Researcher: A tyrosine sits among the arginines of this helical site. What does a binder need around it? The target is a DUF465 domain-containing protein from Gammaproteobacteria, possibly just one domain of it.

Target: MKTEKLIHRIQKLLQRAPEETKLKKLHKTIKALRNKQKDLEQKLKRTQGKHARQRLQQKIDVLYVQRRKGIEVYRQLKAERREAA

Starting minibinder, 92 residues: HLSLREIVLKVLERSNESTEKLRKALETAGAEALKVAEEEAAKVRAQEEPSEEAIENLKKAVRSLLKAVFGGKEDPEVIEHDVDDVVRAVLQ

In silico complex, binder last:
């Protein structure tokens, strides 16, 4: 799956109301973002050229930010649903 | 430079755990793992361009530390993100 499609997927999940967000789907998407980040980090190790490396690093940084946002929401939803139970 | 201990506390404050509970966990369940992670962080910071091996050793030590602090009960995706946060902060 392309990086842009994965970012779009997580952003749509983060825009949903808290009670409508499916935790399993959010968790699966966070895992996919981590796997994609690892793939790009490996690609960065074998990539030469300042421009190509900068573009890869930018993609990695975006994935990292999206993972962080997803994790924050995931933790919040887990805590809220525990309290409501 | 923030110490590894301070970095870990800063990263984990977002977990909704009390700061005092986290400090106690680092002094008890996490004490040996913290010592190891501090040693690996020092090795990484001593290098102008840290080797892949040094970074991986730091990641492993931080992962063990976080697992010890949470008693092995936290979600792996949360742990891996927190590991990345800590390692990035060590490397600046």

Modeller: That tyrosine is the target's Y64. The binder lays its fifth helix, rich in acidic residues, across Y64 and the target's R34, R67 and R75. Every structure and every effect on binding here is computed, not measured. Each variant is built on the best design so far, the incumbent, and compared with it.

Researcher: D85, in the binder's fifth helix, hydrogen-bonds to target Y64. Is the D85L variant going to bind worse?

Modeller: Yes, it is predicted to bind worse. No reliable pose emerges, so its contacts are unknown. Leucine can neither form that hydrogen bond nor offer negative charge to a basic surface, and either loss could matter.

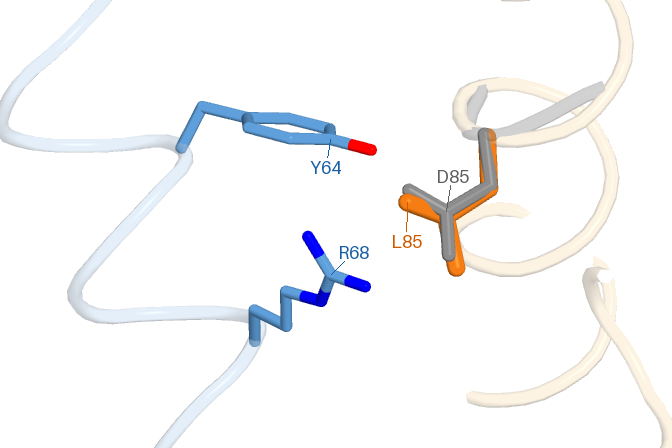
D85L laid onto the earlier design's pose near target Y64 and R68, with the old side chain gray, the new one orange and target residues blue. Here and below, any dashes link polar atoms that lie close in one sampled model; the text goes by what most predictions agree on, which may be fewer bonds.

Researcher: E52, in the binder's fourth helix, lies against target K45 and forms a salt bridge with it. I'm thinking about E52Y. Worth it?

Modeller: Probably, yes. A gain in binding is predicted, and this becomes the incumbent. The tyrosine still rests on K45 and hydrogen-bonds to target Q42. Elsewhere, binder K59 gains a salt bridge with target E41, and binder E77 reaches target I30. The ring may suit lysine's hydrocarbon stem while extending to a new polar partner.

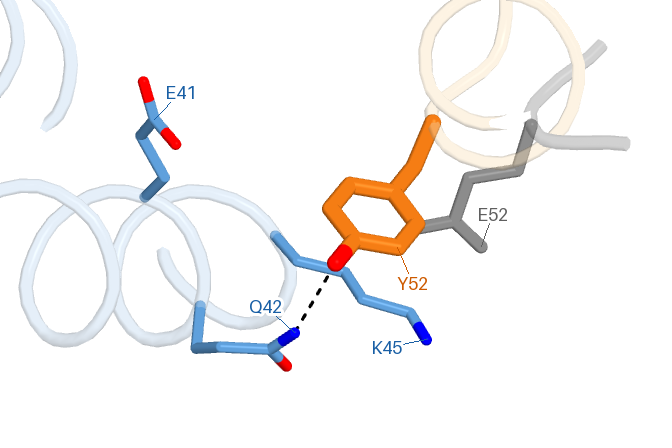
E52Y with target E41, Q42 and K45.

Researcher: S15, in the binder's first helix, makes no consistent target contact in the incumbent. Is S15A worth synthesizing if my goal is tighter binding?

Modeller: Likely worth it: predicted binding improves, so the mutation is carried forward. The alanine packs against target R75. It also favors helices more than serine does, which may help steady this edge of the interface.

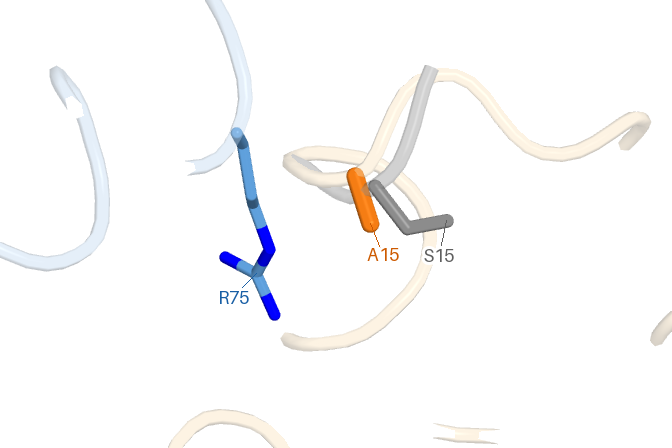
S15A with target R75.

Researcher: D75, in a binder loop, hydrogen-bonds to target H27 and Y74. Where does D75V stand relative to the incumbent?

Modeller: Far behind in predicted binding, with no dependable pose. Valine's side chain cannot accept hydrogen bonds, so the loop probably loses a polar anchor just ahead of the fifth helix.

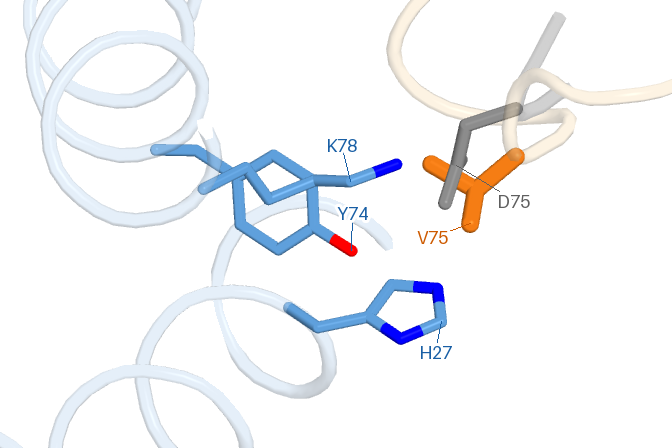
D75V with target H27, Y74 and K78.

Researcher: Binder E77, early in the fifth helix, touches target H27, I30, K31 and R34, forming a salt bridge with R34. Is E77D going to bind worse?

Modeller: Yes, far worse in the prediction. Aspartate hydrogen-bonds to H27 and touches K31, but loses I30 and R34. Binder E80 takes over the bridge to R34, while binder K59 loses its bridge to target E41. The charge is unchanged, so the shorter reach is the likely problem.

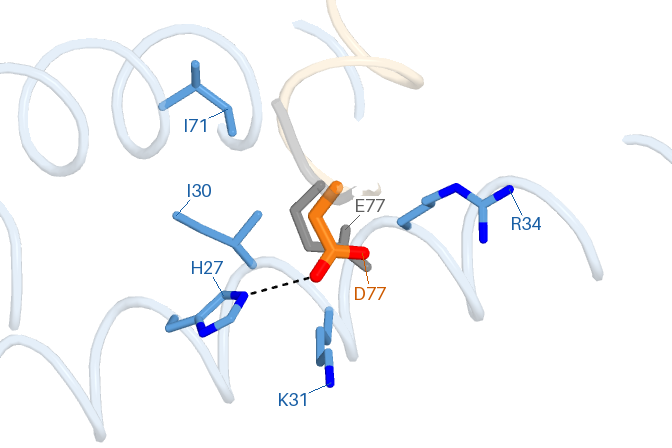
E77D with target H27, I30, K31, R34 and I71.

Researcher: Further along that helix, binder R88 forms a salt bridge with target D61 and leans on target Y64. Would R88A be worth it?

Modeller: Probably not; binding is predicted to fall sharply. Alanine keeps no stable contact. Binder K59 again loses target E41, and binder D84 loses a hydrogen bond to target Q37. Arginine seems to hold this end of the helix through both its length and its charge.

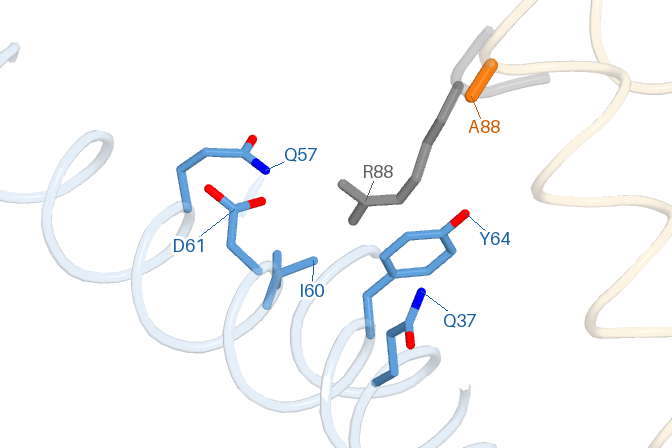
R88A with target Q37, Q57, I60, D61 and Y64.

Researcher: H81, midway along the binder's fifth helix, nestles against target Y64, R68 and I71. Is H81W worth synthesizing for tighter binding?

Modeller: No, it is expected to bind worse. Tryptophan keeps those neighbors and adds target R67, but binder D84 loses its contacts with target Q37 and Y64. The larger ring may nudge the helix out of place, gaining contact locally at the expense of the next turn.

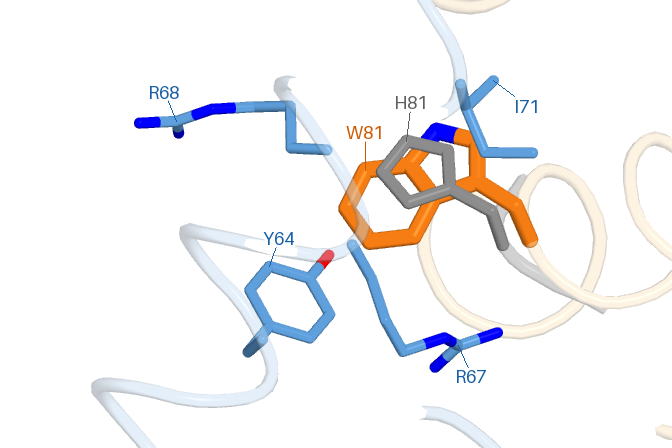
H81W with target Y64, R67, R68 and I71.

Researcher: Binder E80, also in the fifth helix, rests against target R34. Where does E80P stand against the incumbent?

Modeller: Far behind, as modelled. Proline still touches R34, but binder E77 stops packing against that arginine, and the bridge from binder K59 to target E41 disappears. Proline removes a negative charge and lacks the backbone hydrogen that a helix uses, so both attraction and shape may suffer.

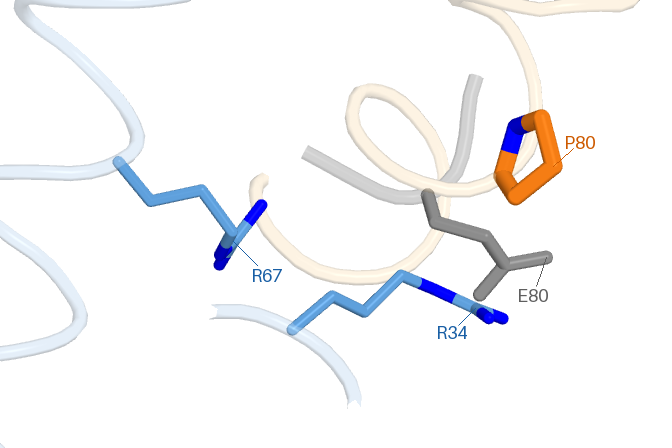
E80P with target R34 and R67.

Researcher: Back to binder R88, with its bridge to target D61 and its packing on target Y64. Is R88L going to bind worse?

Modeller: Yes, the prediction is much worse. Leucine preserves contact with Y64, but the bridge is gone, as is binder D84's hydrogen bond to target Q37. Taken with the alanine result, this suggests that covering the tyrosine is insufficient without a positive charge reaching D61.

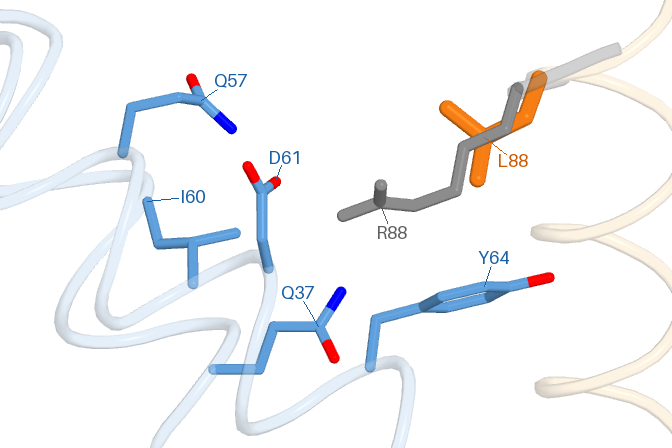
R88L with target Q37, Q57, I60, D61 and Y64.

Researcher: I'm considering E77Y, replacing the binder glutamate that spans target H27, I30 and K31 and pairs with R34. Worth it?

Modeller: Probably not; a large drop in binding is predicted. The variant finds no convincing pose, so I cannot say what the tyrosine touches. A bulky, neutral ring is plausibly a poor substitute for a flexible acid beside lysine and arginine.

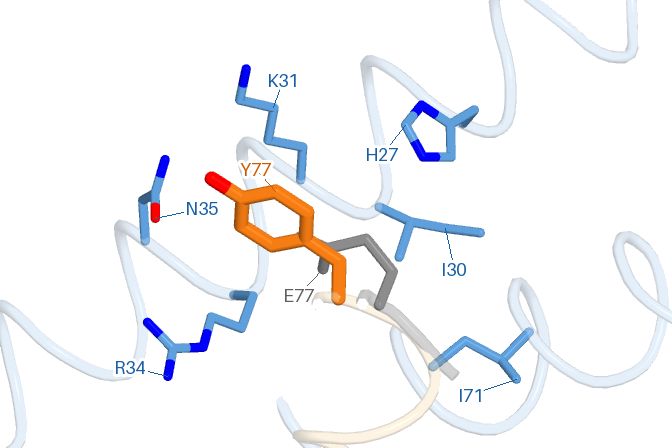
E77Y with target H27, I30, K31, R34, N35 and I71.

Researcher: Is E80K worth synthesizing for tighter binding? It changes the binder glutamate lying against target R34.

Modeller: No, it is expected to bind far worse. Lysine still touches R34, putting positive charges side by side, and repulsion is the likely cost. The disruption spreads: binder K59 loses target E41, and binder D84 loses target Q37 and Y64.

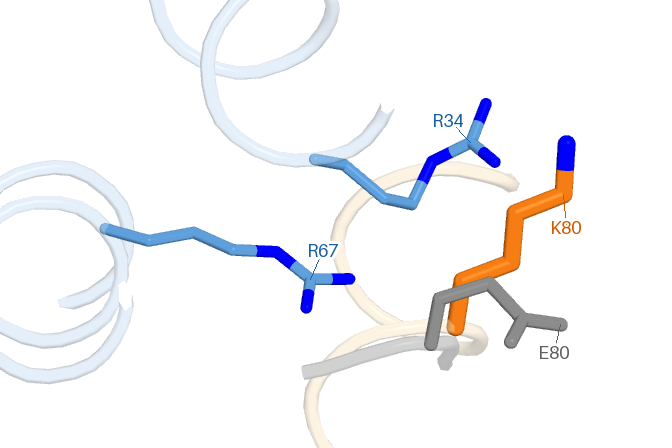
E80K with target R34 and R67.

Researcher: E77Q keeps the length of the binder side chain that touches target H27, I30 and K31 and bridges to R34. Where does it stand?

Modeller: Far behind the incumbent in predicted binding. Glutamine retains H27 and K31 but loses I30 and R34. Binder E80 picks up the salt bridge, and binder R63 ends up near the like-charged R34. Since aspartate keeps the charge, glutamine keeps the length, and both fall far short, the position appears to need the two together.

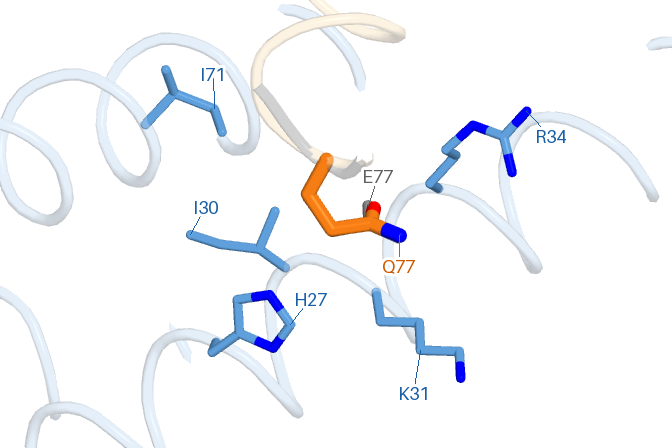
E77Q with target H27, I30, K31, R34 and I71.

Researcher: Returning to binder D85 and its hydrogen bond to target Y64, is D85V going to bind worse?

Modeller: Yes, far worse by prediction. Valine packs against Y64 without the hydrogen bond. As with leucine, a hydrocarbon seems unable to replace the acid, and valine's branching near the backbone also suits helices poorly.

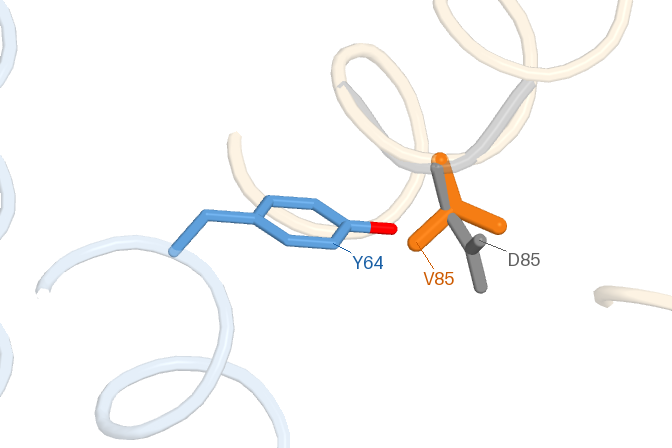
D85V with target Y64.

Researcher: What about E80H, where the binder's glutamate rests on target R34? Worth it?

Modeller: Probably not; binding is predicted to fall, though less than with proline or lysine. Histidine still rests on R34, so the contacts alone don't explain the drop. All three replacements remove the negative charge, which suggests that it helps even without a direct salt bridge.

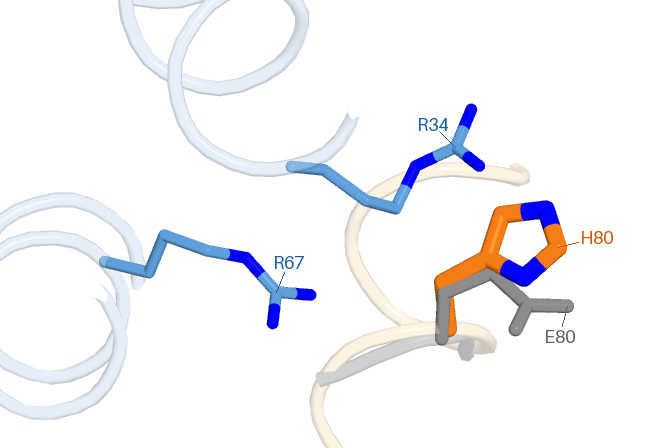
E80H with target R34 and R67.

Researcher: D85E lengthens the binder acid that hydrogen-bonds to target Y64. Is it worth synthesizing for tighter binding?

Modeller: Yes, likely worth it. Predicted binding improves, making this the new incumbent. Yet glutamate only grazes Y64 and the hydrogen bond is gone, so the contacts don't account for the gain. Unlike leucine and valine, it keeps the negative charge, and it favors helices more than aspartate. Charge may therefore matter more here than that particular bond.

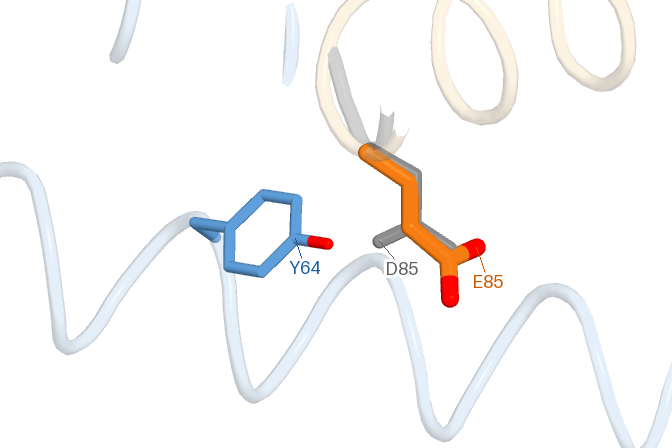
D85E with target Y64.

Researcher: Binder Y52, in the fourth helix, hydrogen-bonds to target Q42 and lies on K45. Where does Y52D stand relative to the incumbent?

Modeller: Behind it in predicted binding, so tyrosine stays. Aspartate touches K45 and forms a salt bridge with it, but misses Q42. Binder K59 loses target E41, and binder D84 loses target Q37 and Y64. Both acids at this position pair with K45 and both trail tyrosine, suggesting that its reach and broad surface outweigh the charge pair.

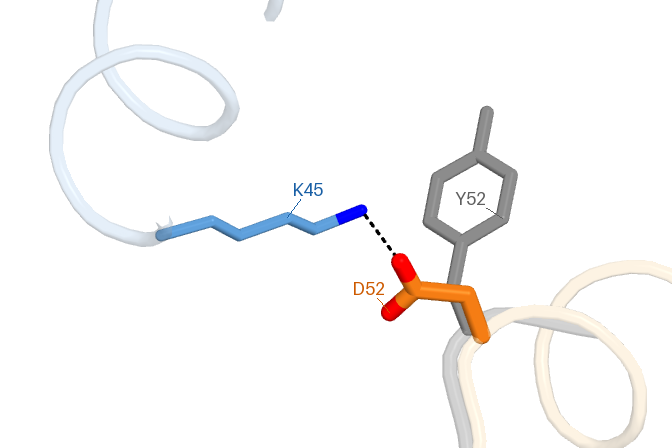
Y52D with target K45, the old binder laid onto the new pose.

Researcher: Which design comes out best overall?

Modeller: The one carrying E52Y, S15A and D85E. It is predicted to bind far better than the starting design, with a confidently modelled interface.

Final sequence: HLSLREIVLKVLERANESTEKLRKALETAGAEALKVAEEEAAKVRAQEEPSYEAIENLKKAVRSLLKAVFGGKEDPEVIEHDVDEVVRAVLQ

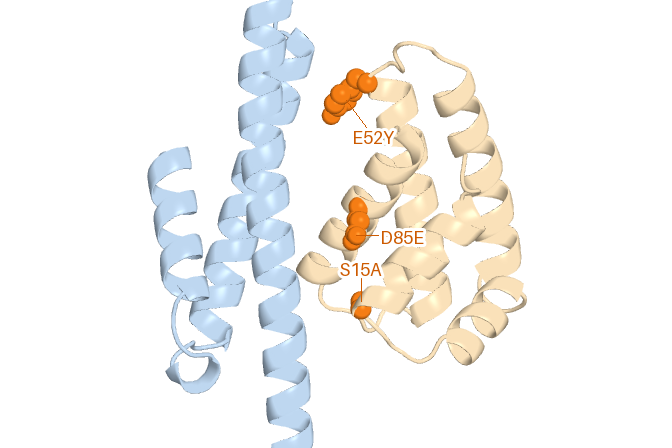
The whole final complex, with the target pale blue, the binder pale orange and the side chains that differ from the start as orange spheres.

Researcher: So what does this target want from a binder?

Modeller: The predictions favor an acidic helix held by specific side chains at each end. At one end, binder D75 hydrogen-bonds to target H27 and Y74, and binder E77 supplies both the length and the charge to pair with target R34. At the other, binder R88 bridges to target D61 while lying on Y64. Between them, the binder does best with glutamate at 80 and 85, and with histidine rather than tryptophan at 81.

Outside that helix, the predictions favor tyrosine at binder position 52, facing target Q42 and K45, and alanine at 15, although its contact with target R75 does not persist in the final model. Binder K59, D82 and D84 form salt bridges with target E41, R75 and R67 respectively, and binder V78 packs on target Y74, but no variant tests those positions.

The changes to avoid, going by these predictions, are swapping the charged anchors for hydrophobic residues, shortening or neutralizing binder E77, and placing proline or a positive charge at binder position 80, beside target R34.